# Side-chain swaps in a nanobody directed at molybdopterin converting factor subunit 1

The nanobody covers a patch of strands, adjoining loops and a short helix on subunit 1 of the Methanosarcina molybdopterin converting factor. Leucine and valine side chains line the strands, beside a more polar stretch bearing arginines and asparagines.

Target sequence: MKIHVKFLATIREITGKPEIELEILPGDTVGTALQALQARYGPEFKEATTGTTAGGIPKVRFLVNGRNTDFLDGFETELKAGDVMVFVPPVAGG

Starting nanobody: QVQLVESGGGLVQAGGSLRLSCAASGITSSIDFYGWYRQAPGKERELVAGILTGDSYTYYADSVKGRFTISRDNAKNTVYLQMNSLKPEDTAVYYCAAENFSYGAEEYWGQGTQVTVSS

In silico complex, binder last:
């Protein structure tokens, strides 16, 4: 089954595409989808999507169907067919 | 404290239009996302439209795509939901929400405004 993945701002620059489809299995989560995408796009993508900035905020936030996953189950948020998962990097300084 | 006040709800005939407004005040840090949610009797609250403040990304639920438009007026700290081609199934309490993503997600809610679409 497939989900839609959208890449914003600096993440889009790394992938070279604003949007892709990602094949998932039942039981896949935001976390497992992230790991699959890090494997696909390599170390620059992994660095940009892992950990926090120097200011202590996450390097990327995720929306699933418009909802920030921090208000769901975080990396454990379950994905379903047709979901839209968005990579939101930190707001540029203004 | 961030405060959100919705307005613009009411009774409208099917096929009609309404424009909801959400005025935000008490903002001392950034707001990263505004969302319009709705909750019909006996149903869970659902996000129908959302807008990121630092990007041009907008989200619409499938049930409202092409009929609803979310927009912002930065100068007034106001978010709008233009609702066109309204249907009885759009009847719900509509809530505005504002989210800060910086240091642990924070979410603020308005009191809601009733929208009733008669057939």

Numbering runs sequentially along each chain and follows no antibody scheme. All structures and binding effects here are computational predictions, not measurements. Each mutant is built on and compared with the baseline, the best design up to that point.

## 1. E99I

E99I underperforms the starting design by a wide margin in silico. In CDR3, Glu99 forms a salt bridge with target Arg67 and rests against Phe71. The mutant has no reliable pose, but isoleucine cannot pair with arginine, so the missing charge is a likely cause.

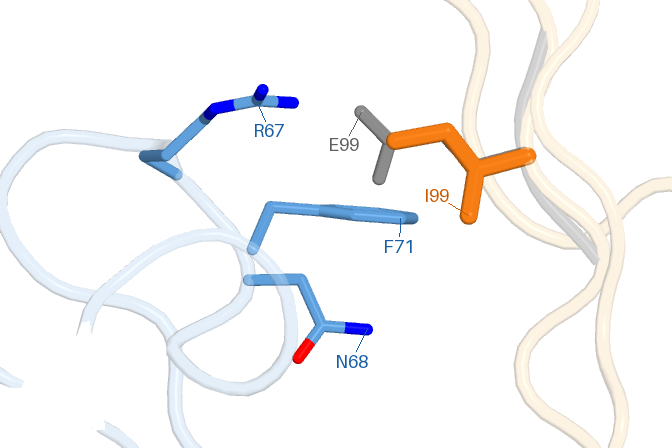
E99I overlaid on the earlier pose near Arg67, Asn68 and Phe71, with the old side chain gray, the new one orange and target residues blue. Dashes in these pictures mark polar contacts in a single prediction; some don't hold up in repeat predictions, and the text doesn't count them.

## 2. Y59R

Y59R also underperforms heavily. Tyr59 of CDR2 lies against target Asn65 and Gly66, where the lack of a glycine side chain lets a flat ring approach the backbone. Flexible, charged arginine is probably a poor substitute, although the mutant cannot be placed with confidence.

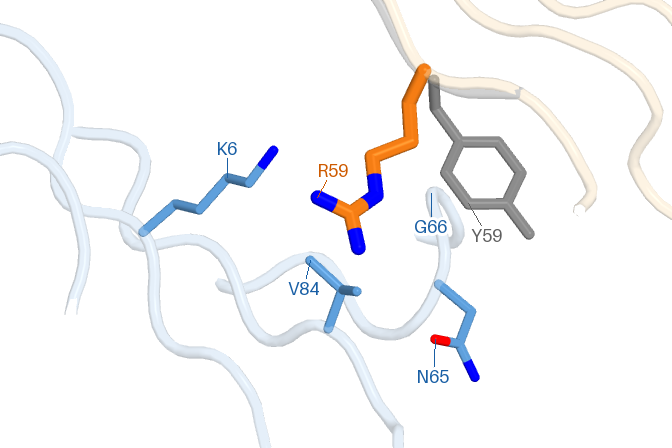
Y59R overlaid on the earlier pose, with target Lys6, Asn65, Gly66 and Val84.

## 3. Y57L + E99D + F101Q

This mutant falls far short in silico. In the baseline, Tyr57 contacts target Lys6, Leu63 and Val86, while Phe101 meets Arg61, Leu63 and Asn68. The swaps remove both rings and shorten the acid that reaches Arg67. No dependable pose results, and their effects cannot be separated.

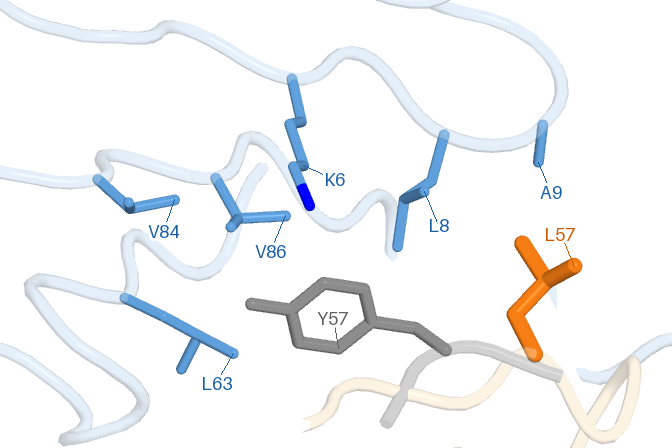
Y57L among target Lys6, Leu8, Leu63 and Val86.

## 4. G104Y

G104Y performs on a par with the baseline and is not retained. Gly104 of CDR3 only grazes target Arg61. The tyrosine finds no lasting partner, and neighbouring Tyr103 loses its contact with target Ile57. The site appears to have room for a ring without rewarding it.

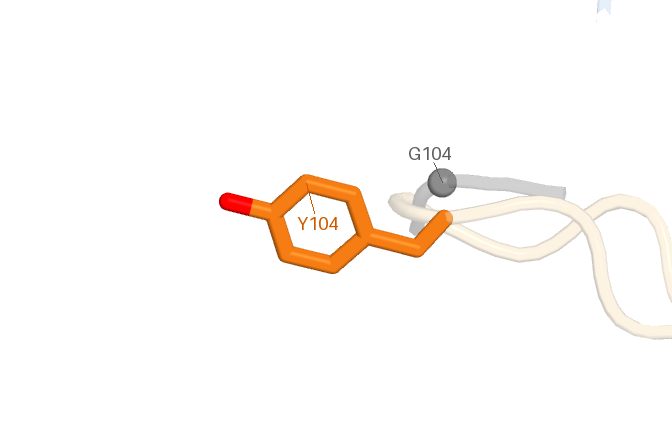
G104Y, with no target residue close enough to be drawn.

## 5. F33T + L52M + E99D

Together these swaps underperform severely, leaving the pose uncertain. Phe33 of CDR1 had brushed target Leu63 and Gly66, and Leu52 of CDR2 had rested on Val88. E99D again shortens the partner of Arg67, which makes it a suspect, but it is not tested alone.

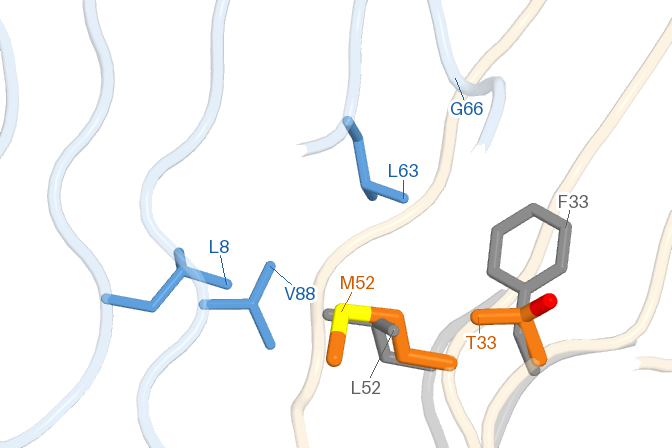
L52M and F33T near target Leu8, Leu63, Gly66 and Val88.

## 6. Y59T

With Y59T, the nanobody greatly underperforms in silico. No trustworthy pose is obtained. Short, branched threonine presumably cannot cover target Asn65 and Gly66 as the tyrosine ring does.

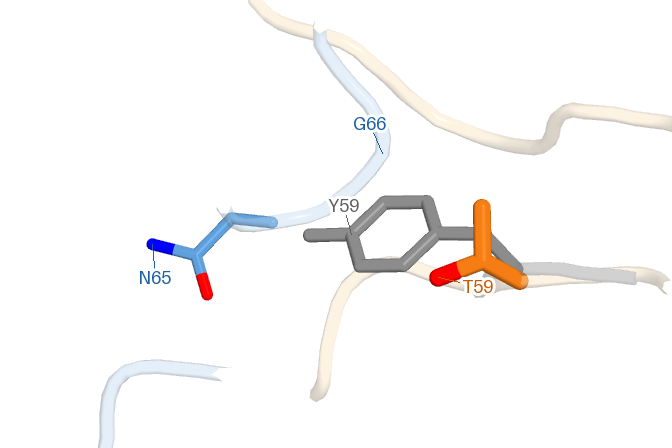
Y59T overlaid on the earlier pose beside target Asn65 and Gly66.

## 7. D55F

D55F outperforms in silico and becomes the baseline. Asp55 of CDR2 touches only target Leu8, placing a charge beside a nonpolar surface. Phenylalanine keeps that contact and spreads onto Ala9, Val88, Pro89 and Val91. Burying this hydrophobic patch probably accounts for the predicted gain.

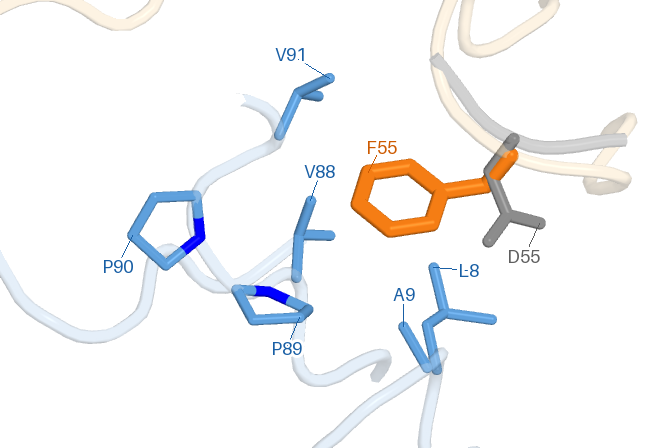
D55F with target Leu8, Ala9, Val88, Pro89 and Val91.

## 8. F101M + Y103H + A105Y

The baseline far outperforms this CDR3 mutant. Before the swaps, Phe101 sits against target Arg61, Leu63 and Asn68, Tyr103 against Gly56 and Ile57, and Ala105 against Asp70 and Phe71. Losing the ring at 101 or crowding the helix from 105 could hurt, but without a credible pose neither can be singled out.

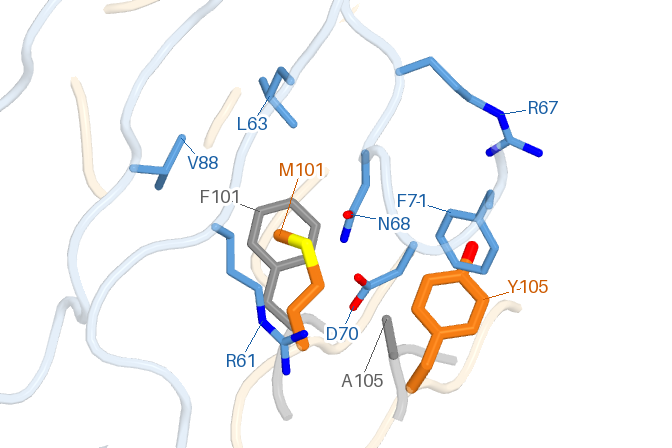
F101M and A105Y overlaid on the earlier pose near target Arg61, Leu63, Asp70 and Phe71.

## 9. Y59T

Repeated on the baseline carrying Phe55, Y59T again underperforms sharply. This time a pose is available: threonine only skims target Gly66, where tyrosine lay against both Asn65 and Gly66. The added hydrophobic contact at 55 does not appear to compensate.

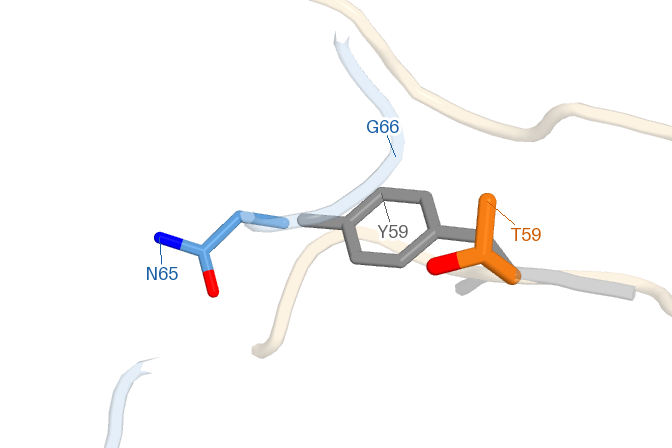
Y59T beside target Asn65 and Gly66.

## 10. S102G

S102G makes no appreciable difference in silico, so serine stays. Both Ser102 and its replacement hydrogen-bond to target Arg61 through the nanobody backbone, which likely explains why the side chain is dispensable.

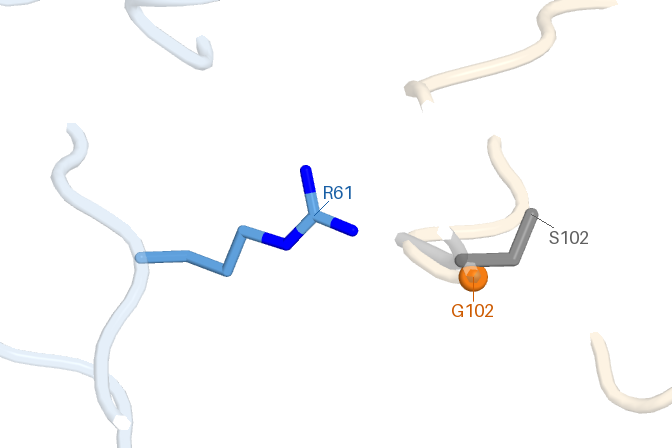
S102G next to target Arg61.

## 11. F33M + Y103S + G104Y

This combination outperforms the baseline, and all three swaps carry forward. Met33 settles onto target Leu63, which phenylalanine only grazed. Ser103 gives up the ring's contact with Gly56 and Ile57 for a light touch along that loop, and Tyr104, like glycine, just brushes Arg61.

Elsewhere, nanobody Tyr59 gains a hydrogen bond to the Asn65 backbone, and Glu99 gains one to Asn68 as Phe101 loses contact with it. Flexible methionine may fit the leucine better, but no swap can be credited individually.

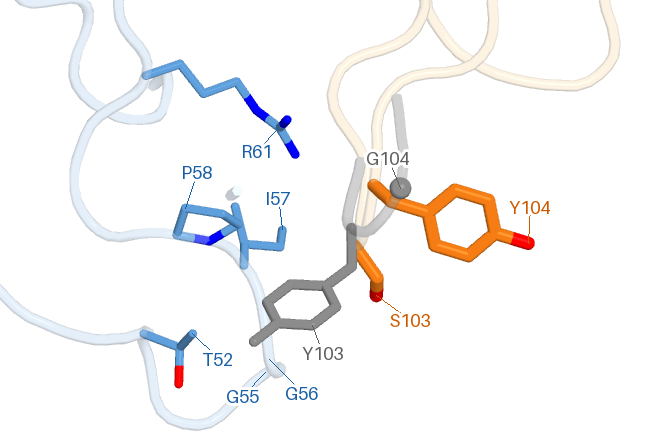
Y103S and G104Y near target Gly55, Gly56, Ile57, Pro58 and Arg61.

## 12. F101W

F101W outperforms in silico and is adopted. In the baseline, Phe101 rests only on target Arg61. Tryptophan preserves that contact and the backbone hydrogen bond to the arginine while reaching Leu63, Asn68 and Val88. The larger ring seems to fill this space well enough to outweigh the loss of Glu99's hydrogen bond to Asn68.

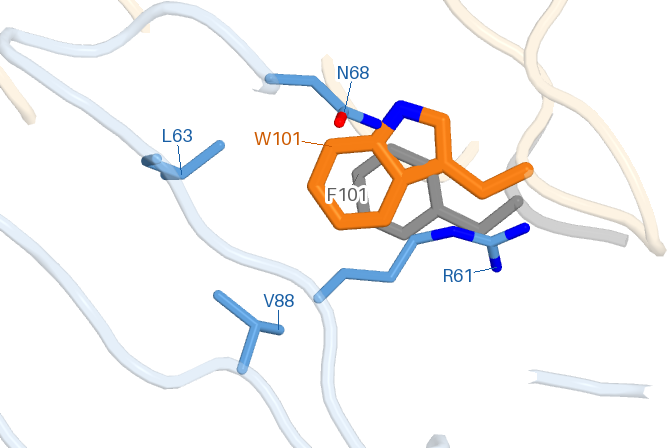
F101W among target Arg61, Leu63, Asn68 and Val88.

## 13. S102G + Y104G + E106Y

The mutant roughly matches the baseline, which is kept. Gly102 maintains the backbone bond to target Arg61. Position 104 still only skims Arg61, now also Asp70, and tyrosine at 106 touches Phe71 as faintly as glutamate did. These side chains appear peripheral.

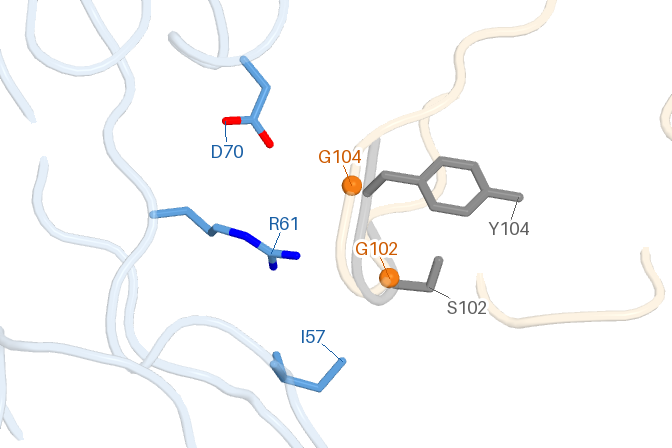
S102G and Y104G with target Ile57, Arg61 and Asp70.

## 14. D32E + Y57I + S102Y

These swaps underperform by a large margin in silico. Tyr57 spans target Leu8, Leu63 and Val86, whereas isoleucine reaches only Leu8, and nanobody Met33 also loses Leu63. Neither acid at 32 holds a target contact, while Tyr102 keeps the backbone bond to Arg61 and adds contact with target Ile57. Reduced coverage of the strands is a plausible cause, though Y57I is not isolated.

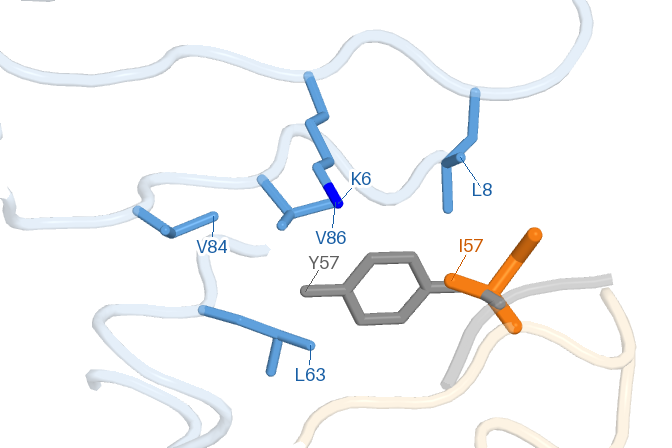
Y57I near target Lys6, Leu8, Leu63 and Val86.

## 15. Y59F

Y59F is about level with the baseline and is not taken up. Phenylalanine still lies on target Asn65 and Gly66 but lacks the hydrogen bond to the Asn65 backbone, and nanobody Tyr57 slips off Leu8. Set against the arginine and threonine mutants, this suggests that the ring matters more than its hydroxyl.

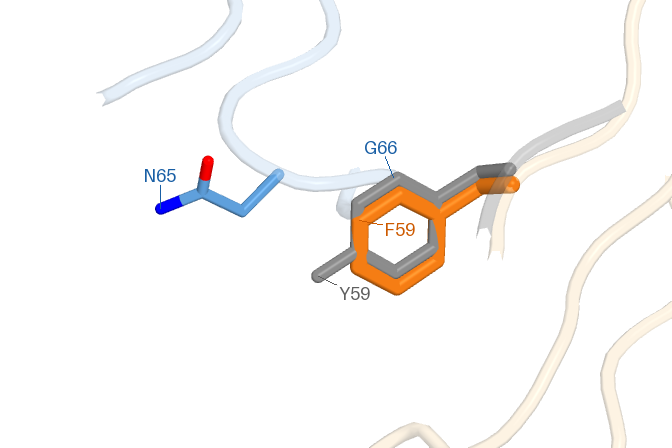
Y59F beside target Asn65 and Gly66.

## 16. Y59S

In silico, Y59S underperforms drastically. Serine holds none of the tyrosine's contacts with target Asn65 and Gly66, and the pose shifts. Nanobody Met33 leaves Leu63, Phe55 leaves Val91, and Trp101 loses its backbone bond to Arg61. A hydroxyl without the ring seems unable to keep the nanobody seated.

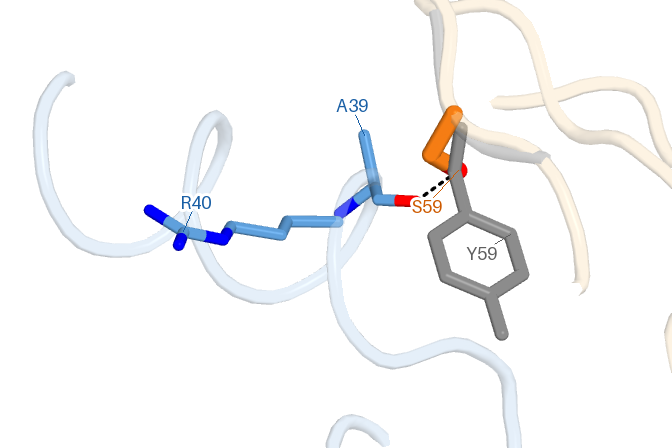
Y59S with the old binder overlaid on the new pose, showing target Ala39 and Arg40.

## 17. W101N

W101N underperforms the baseline. Asparagine still touches target Arg61 but relinquishes Leu63, Asn68 and Val88, and the backbone bonds from 101 and 102 to Arg61 disappear. Glu99 trades its Arg67 salt bridge for contact and a hydrogen bond with Asn68, while nanobody Asp32 pairs with Arg61. These new polar links apparently cannot replace what the large ring supports.

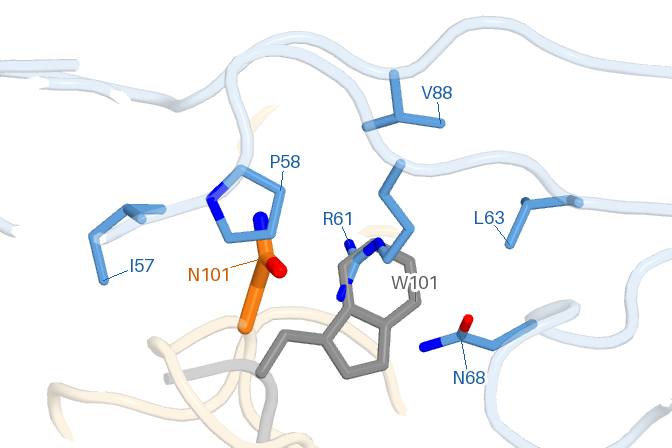
W101N with target Arg61, Leu63, Asn68 and Val88.

## The best design and what the target favors

The best design is the mutant from section 12, carrying F33M + D55F + F101W + Y103S + G104Y. It far outperforms the starting nanobody in silico and has a confidently predicted interface.

Final nanobody: QVQLVESGGGLVQAGGSLRLSCAASGITSSIDMYGWYRQAPGKERELVAGILTGFSYTYYADSVKGRFTISRDNAKNTVYLQMNSLKPEDTAVYYCAAENWSSYAEEYWGQGTQVTVSS

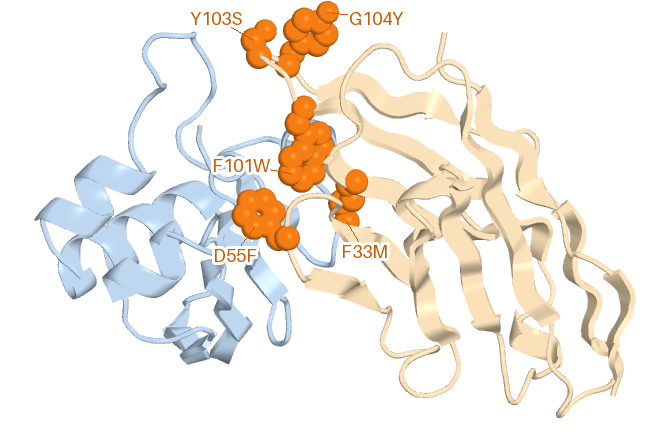
The final complex, with the target pale blue, the nanobody pale orange and side chains that differ from the start as orange spheres.

The predictions favor broad nonpolar coverage of the target's strands and adjoining loops. Phenylalanine suits nanobody position 55, over target Leu8, Ala9, Val88, Pro89 and Val91, and tryptophan suits 101, between Arg61, Leu63, Asn68 and Val88. Met33, Leu52 and Tyr57 complete the cover of target Leu63, although their roles are tested only in combinations.

On the polar side, the predictions favor tyrosine or phenylalanine at 59 against target Asn65 and Gly66, and glutamate at 99 facing Arg67. That arginine also engages nanobody Glu107 and Tyr37, neither of which is varied. Target Arg61 is held by backbone hydrogen bonds from 101 and 102, and the side chains at 102, 104 and 106 appear to matter little.

The swaps to avoid, by these predictions, put arginine or a small polar residue at 59, isoleucine at 99 or asparagine at 101. Shortening Glu99 or removing the ring at 57 also warrants caution, since every combination that does so underperforms heavily.